# Side-chain substitutions in a minibinder against a Microbacterium HK97 gp10 family phage protein

The target is an HK97 gp10 family phage protein from Microbacterium, possibly a single domain of it. All structures and binding effects described here are computed, not measured.

Target sequence: MARGAGSISLLIDSPLRDLALAMRAVPTDVKKEIGSQTKKAGKPIWFEETRGRAATRIQQRVLVNSADVSVTARNITFKAGGKGRLSSGTEVPRLARSAEFGMNPGKQIASKSKKGKAYTRSAGNAFGPNRRAGNVAYPAAREAIPRVASLWVQTARRSIHEAIEEVS

Starting binder sequence: DEGMTPKEFGRKQGRLARKSMKMAERYIAKIKKSQKPDMYKLGRLQGMAEFLTVFYKYNKALQ

Predicted complex (target, then binder):
Amino acid sequence: MARGAGSISLLIDSPLRDLALAMRAVPTDVKKEIGSQTKKAGKPIWFEETRGRAATRIQQRVLVNSADVSVTARNITFKAGGKGRLSSGTEVPRLARSAEFGMNPGKQIASKSKKGKAYTRSAGNAFGPNRRAGNVAYPAAREAIPRVASLWVQTARRSIHEAIEEVS
Amino acid sequence: DEGMTPKEFGRKQGRLARKSMKMAERYIAKIKKSQKPDMYKLGRLQGMAEFLTVFYKYNKALQ
Repeated sequence: MARGAGSISLLIDSPLRDLALAMRAVPTDVKKEIGSQTKKAGKPIWFEETRGRAATRIQQRVLVNSADVSVTARNITFKAGGKGRLSSGTEVPRLARSAEFGMNPGKQIASKSKKGKAYTRSAGNAFGPNRRAGNVAYPAAREAIPRVASLWVQTARRSIHEAIEEVS
Repeated sequence: DEGMTPKEFGRKQGRLARKSMKMAERYIAKIKKSQKPDMYKLGRLQGMAEFLTVFYKYNKALQ
């Protein structure tokens, strides 16, 4: 069972519900094109925004390198920290929350040597500052959502212009 | 998006959506006045204009 706090999965927030309802009136060929464009462009947008905000190596390896986008007929989900493993053997989802929300530099964390011997060490600046709003994925989503929504607008606009051109 | 802030980009997308909405609405009115309206094209334009209206309202609320 995946831990609910172990990965970051963000739905496109408002206006997704209202846009999904309005999309029921949109022709099926246009809806398919919107989905295709979202799949093609959504992942680069999400990766770009997460990469631009990762300040530490752990944030990059845990959140940026695992960044992914899932697209369905009704939704787009921005994902980070949901899968993967660090070279130390640590599962990426186990660090996702700390990489996103930060950790006090003096906090002692459990670690293992290359030979597997357990020890503790200070977190230092490895996880970034404590922030309830998040350091990487949540700020990235606030920037990525309008960029993805614009793909939907551009597709609908193109379809309107094509329909007008066909009549004239 | 060539050096635009996200806020400037959003405003531009909103203006473009409104422009296309007005264009579609004008053309919808033209179809409705014709002697033999193309109901297929009318339905397509109405659906897309409705979609853009929802986006425009969302985009305006963000500003």

The starting design has 63 residues and lays two helices against a mostly helical surface. Target residues are always identified as such, and all others belong to the binder. On helix 1, Phe9 rests on target Arg147 and Ser150, while Leu16 and Ser20 meet target Arg157. On helix 2, Leu45, Met48, Phe51, Leu52 and Phe55 cover a largely nonpolar stretch that includes target Leu19, Val153 and Ile160. Lys41 forms a salt bridge with target Glu166, and Arg44 with target Asp29. Each step is compared with the working design, the best variant up to that point.

Step 1. When Leu16→Met is applied, predicted binding stays about the same. Both residues lie against target Arg157 and hydrogen-bond to it through the binder backbone, so one sizeable hydrophobic side chain seems able to stand in for the other. Leu16 stays.

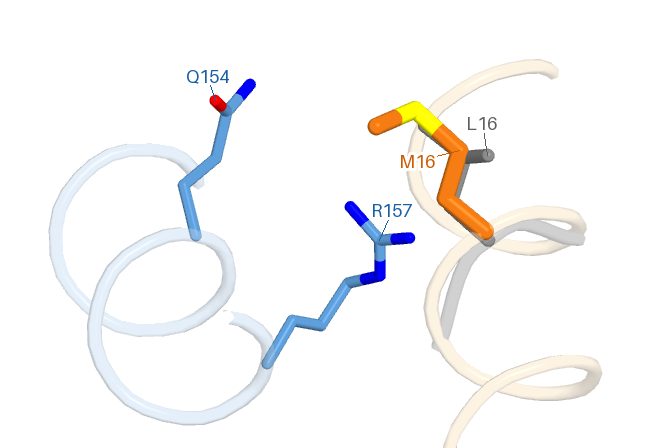
Leu16→Met near target Gln154 and Arg157, with the old side chain gray, the new one orange and target residues blue. These views use one predicted model apiece and draw its polar contacts as dashes; the text follows the consensus of the predictions, so the two can differ.

Step 2. It would seem that Arg44→Leu/Phe55→Arg leaves predicted affinity lower. The variant cannot be placed reliably, so only the old contacts offer clues. Leucine cannot reproduce the salt bridge from Arg44 to target Asp29, and arginine brings a charge to where Phe55 covers target Leu19, Ala149 and Val153. Either could be costly, and neither is kept.

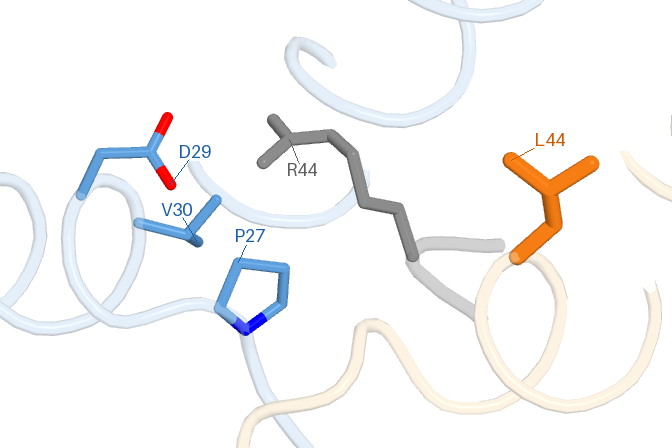
Arg44→Leu, with the variant overlaid on the earlier pose, beside target Pro27, Asp29 and Val30.

Step 3. With Asp38→Asn/Ala49→Leu in place, the target is predicted to be engaged better than by the working design. Loop position 38 has no stable target contact before or after. On helix 2, Ala49 grazes target Ile160, whereas leucine finds no steady partner, and Lys41 stops resting on target Val167. These contacts do not explain the gain. Both substitutions are carried forward.

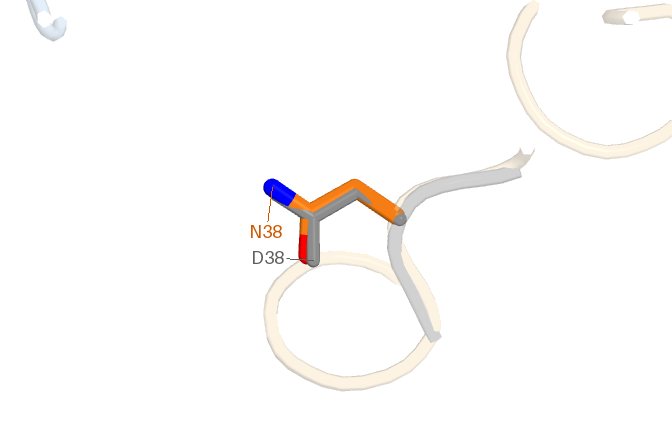
Asp38→Asn, with no target residue near enough to be drawn.

Step 4. Leu16→Glu/Phe51→Leu is flagged for a possible loss of predicted affinity. Glu16 keeps the old contacts with target Arg157 and adds a salt bridge to it. Leu51 still meets target Leu19, Ala22, Met23 and Val26, but no longer reaches target Trp152 or Ala156. Losing the broad aromatic ring may outweigh the new charge pair, though the effects are not separated. The pair is dropped.

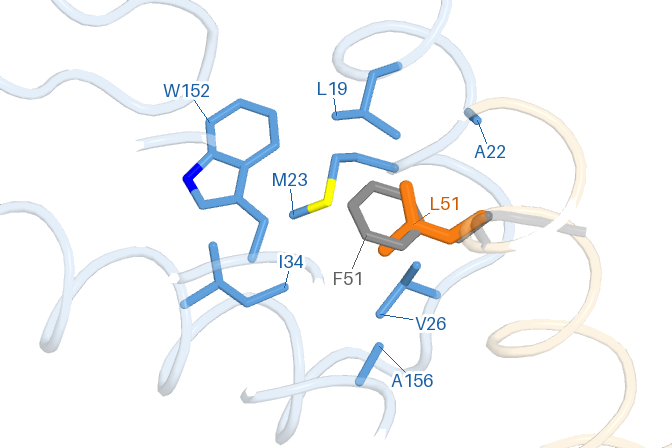
Phe51→Leu among target Leu19, Ala22, Met23, Val26, Ile34, Trp152 and Ala156.

Step 5. When Leu16→Gln/Phe51→Lys is applied, binding is expected to weaken greatly. No dependable pose emerges. Lysine would put a charge into the nonpolar patch that Phe51 occupies, a plausible cause, but glutamine beside target Arg157 may contribute too. The working design is unchanged.

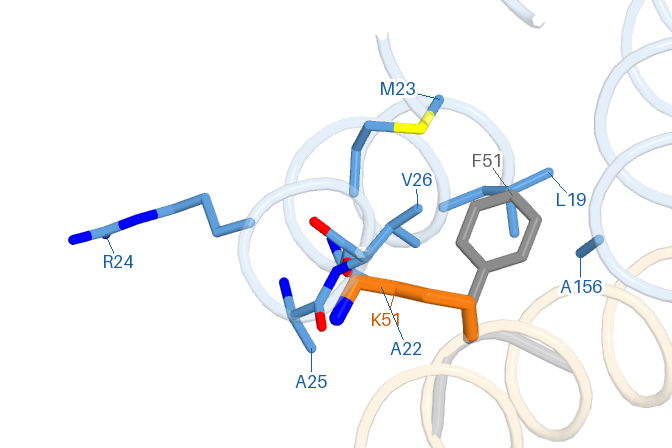
Phe51→Lys, with the variant overlaid on the earlier pose, among target Leu19, Ala22, Met23, Arg24, Ala25, Val26 and Ala156.

Step 6. Ser20→Tyr/Tyr58→Val appears to leave predicted affinity higher. Ser20 hydrogen-bonds to target Arg157 and His161, while the longer tyrosine lies against target His161 and Glu165 and hydrogen-bonds to the latter. Late in helix 2, Tyr58 rests on target Pro15, which valine only brushes. The binder also shifts: Phe9 gains target Val153 and Gln154, and Gln13 gains a hydrogen bond to target Arg157 as the Leu16 backbone loses its own. The benefit may lie in this reseating, and both substitutions are kept.

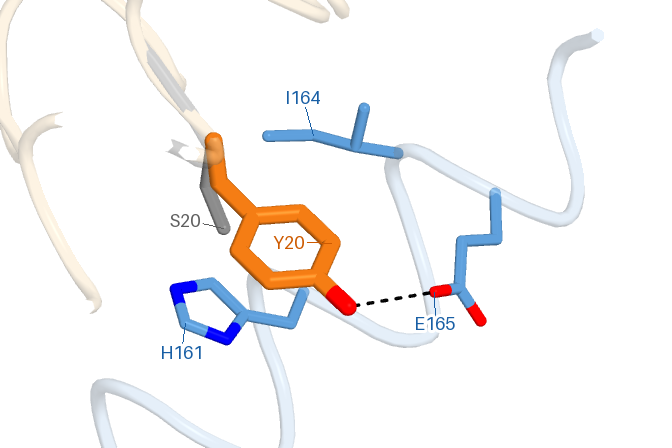
Ser20→Tyr, with the old binder overlaid on the new pose, beside target His161, Ile164 and Glu165.

Step 7. With Leu45→Val/Val58→Ala in place, modelled binding is worse than for the working design. Leu45 sits against target Ile164 and Val167, but valine hardly reaches the latter, and Ala58 gives up the light contacts of Val58. Shortening both side chains probably leaves nonpolar surface less well covered. Neither is retained.

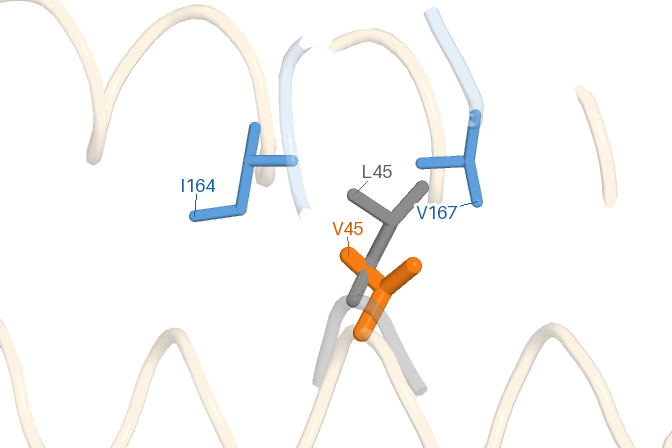
Leu45→Val beside target Ile164 and Val167.

Step 8. The flag on Phe9→Leu/Phe51→Leu is a possible large loss of predicted affinity. In the working design, Phe9 covers target Ser150, Val153 and Gln154, and Phe51 spans the patch between target Leu19 and Ile160. The variant has no trustworthy placement. Because leucine is also hydrophobic, the result suggests that ring size or shape matters at one or both sites. Both phenylalanines stay.

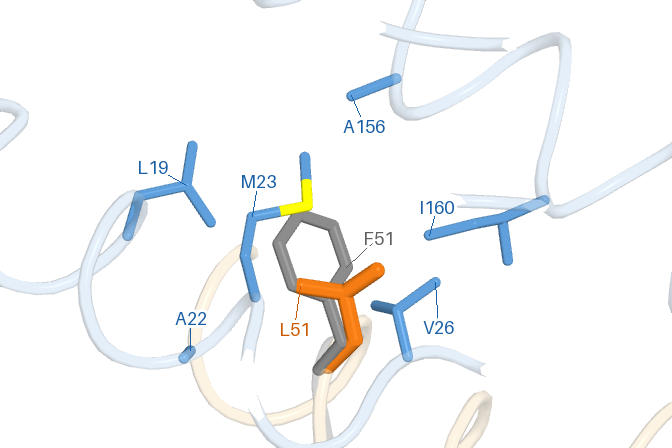
Phe51→Leu, with the variant overlaid on the earlier pose, among target Leu19, Ala22, Met23, Val26, Ala156 and Ile160.

Step 9. When Lys41→Leu is applied, predicted binding weakens sharply. Lys41, early in helix 2, hydrogen-bonds to the backbone of target Val167. Leucine touches target Ala163, Glu166 and Val167, but its side chain cannot donate that bond. The binder shifts, Phe9 loses target Val153 and Gln154, and Gln13 loses its bond to target Arg157. Lysine may therefore help align the whole interface, and it stays.

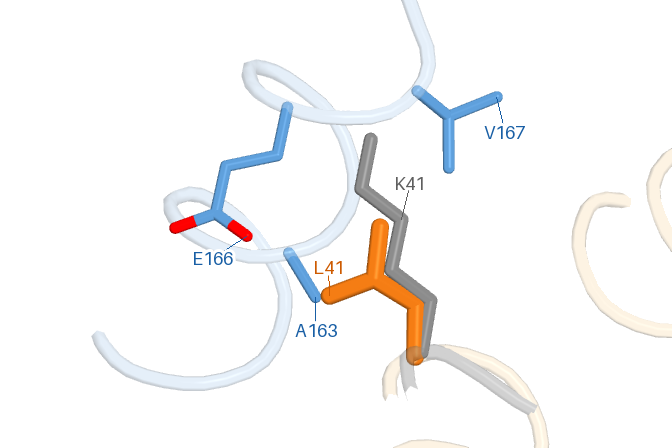
Lys41→Leu, with the old binder overlaid on the new pose, beside target Ala163, Glu166 and Val167.

Step 10. It would seem that Val58→Tyr leaves computed affinity higher. The restored tyrosine settles against target Leu16 and Leu19, which valine only skims, so its greater reach probably helps. This also hints that the gain in step 6 owes more to Tyr20 than to Val58. Tyr58 joins the working design.

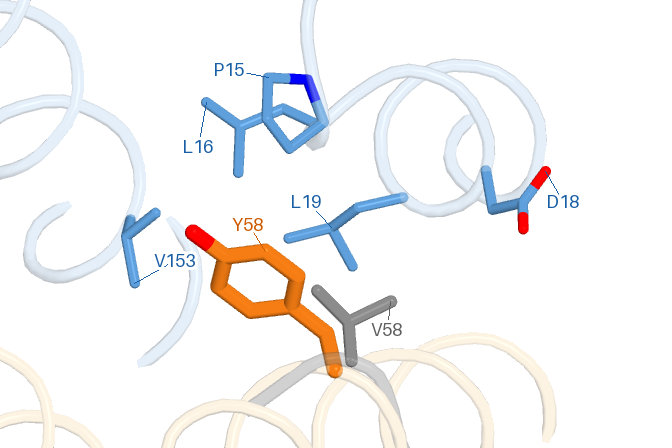
Val58→Tyr near target Pro15, Leu16, Asp18, Leu19 and Val153.

Step 11. With Tyr27→Ile in place, the target is predicted to be engaged about as well as before. This helix 1 position still touches target Ser168, but loses its hydrogen bond there and its contact with target Ile164. Binder Met23 gains contact with target Glu165, perhaps compensating. Tyr27 stays.

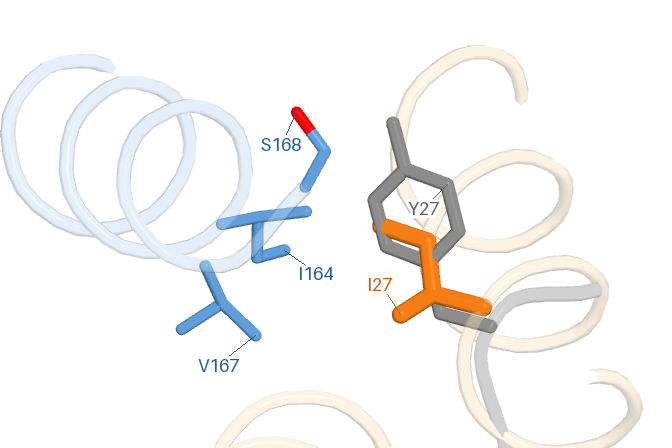
Tyr27→Ile beside target Ile164, Val167 and Ser168.

Step 12. Asp1→Gly is flagged as possibly neutral for predicted affinity. The terminal aspartate only grazes target Gln154 and glycine makes no lasting contact, so there seems little to lose. Asp1 is retained.

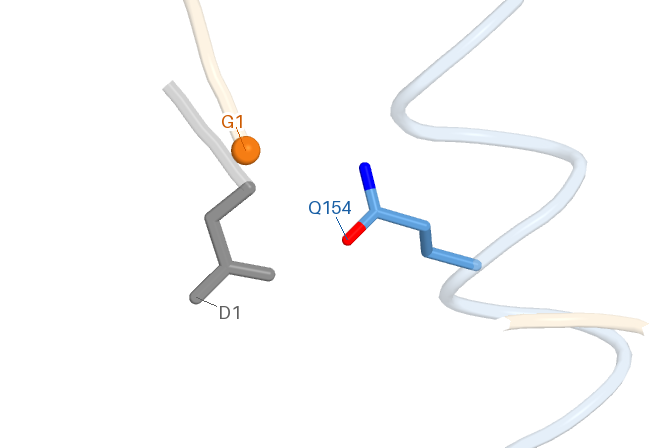
Asp1→Gly near target Gln154.

Step 13. When Phe9→Gln is applied, binding is expected to become far weaker. Glutamine holds none of the ring's contacts with target Ser150, Val153 and Gln154. Further along, binder Leu16 leaves target Arg157 and Leu45 leaves target Ile164. This substitution isolates position 9 and suggests that its ring helps seat the binder. Phe9 stays.

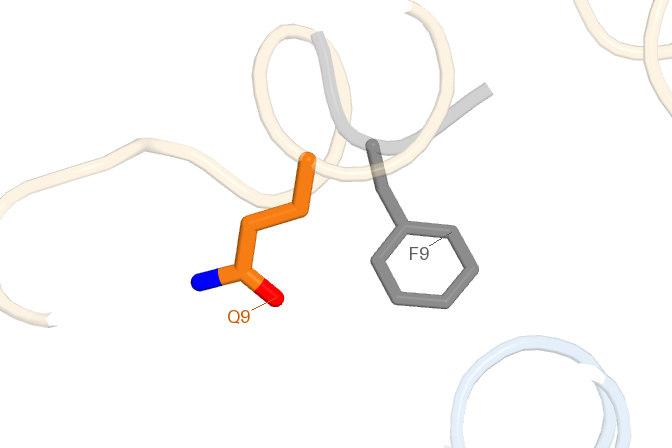
Phe9→Gln, with the old binder overlaid on the new pose and no target residue near enough to be drawn.

Step 14. Tyr20→Asp appears to leave modelled affinity higher. Aspartate gives up the tyrosine's contacts with target Ile164 and Glu165, but forms a salt bridge with target Arg157 and a hydrogen bond to target His161. Gln13 trades its bond to target Arg157 for contact with target Gln154. A short acidic side chain plausibly complements this basic spot, and Asp20 is carried forward.

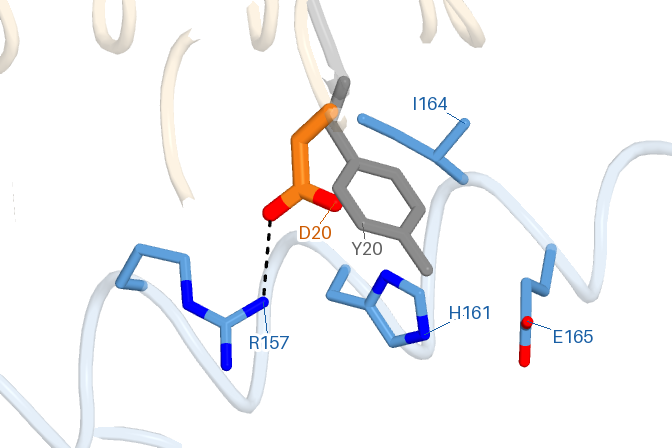
Tyr20→Asp beside target Arg157, His161, Ile164 and Glu165.

Step 15. With Leu16→Gly/Ala17→Gln in place, predicted binding is far worse than for the working design. Glycine loses most of the leucine's contact with target Arg157, although Gln17 now leans on that residue. Phe9 and Gln13 both lose target Gln154. Glycine may also loosen helix 1, but its effect is not isolated. The pair is dropped.

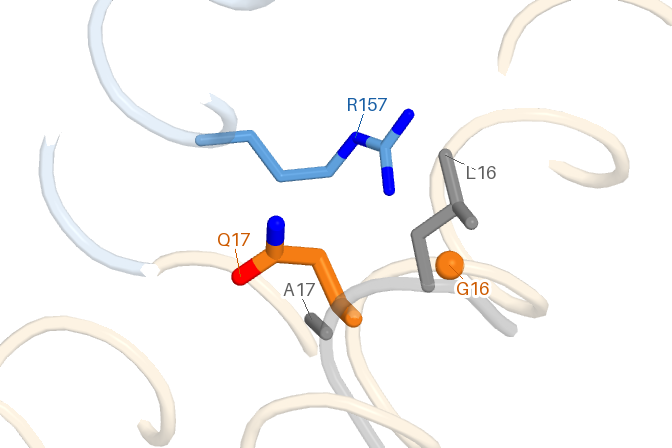
Leu16→Gly/Ala17→Gln beside target Arg157.

Step 16. The flag on Val54→Ala is that predicted affinity may be unchanged. Valine rests on target Asp18, Leu19 and Ala22, while alanine only skims the last two. That packing apparently contributes little. Val54 stays.

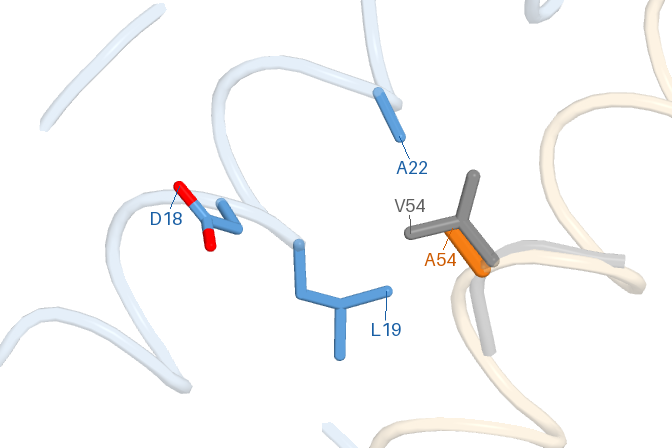
Val54→Ala beside target Asp18, Leu19 and Ala22.

Step 17. When Glu2→Arg/Glu50→Tyr is applied, binding is expected to remain about the same. Arg2, in the opening loop, forfeits the salt bridge from Glu2 to target Arg147. On helix 2, Tyr50 keeps contact with target Ala25 and adds target Ala22. The effects may cancel or may both be small. Neither substitution is kept.

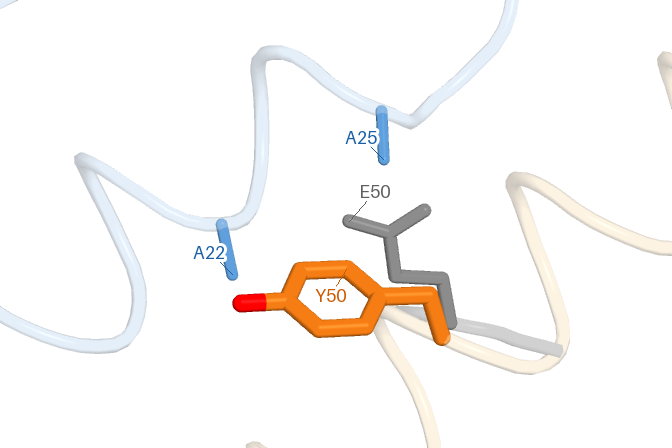
Glu50→Tyr beside target Ala22 and Ala25.

The best design overall is that of step 14, which is predicted to bind far better than the start and has a confidently modelled interface. It differs from the start by Ser20→Asp/Asp38→Asn/Ala49→Leu.

Final binder sequence: DEGMTPKEFGRKQGRLARKDMKMAERYIAKIKKSQKPNMYKLGRLQGMLEFLTVFYKYNKALQ

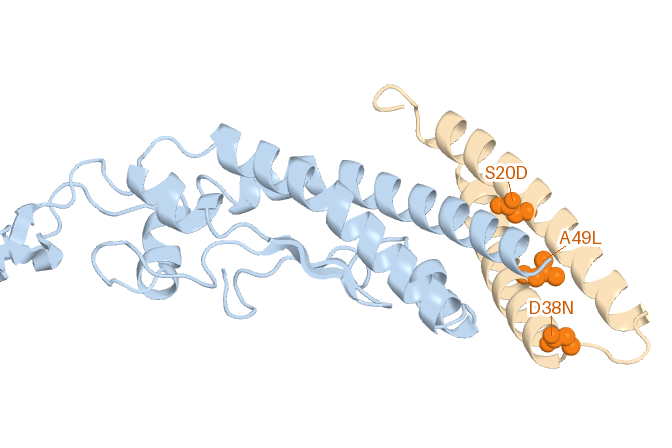
The final complex, with the target pale blue, the binder pale orange and the side chains that differ from the start as orange spheres.

Against this target, the predictions favor large hydrophobic side chains on the nonpolar surface. Single substitutions support Phe9 against target Val153 and its neighbors, and Tyr58 against target Leu16 and Leu19. Evidence for Leu45, Phe51 and Phe55 points the same way but comes only from paired substitutions. Position 16 accepts leucine or methionine beside target Arg157.

Among polar contacts, the predictions favor Asp20 facing target Arg157 and His161, Lys41 reaching the backbone of target Val167, and possibly Arg44 paired with target Asp29. Asn38 and Leu49 are favored as a pair for no evident reason, while positions 1, 27 and 54 tolerate the replacements tried. The changes to avoid are shrinking the main hydrophobic residues, making them polar or charged, exchanging Lys41 for a nonpolar residue and, probably, placing glycine at position 16.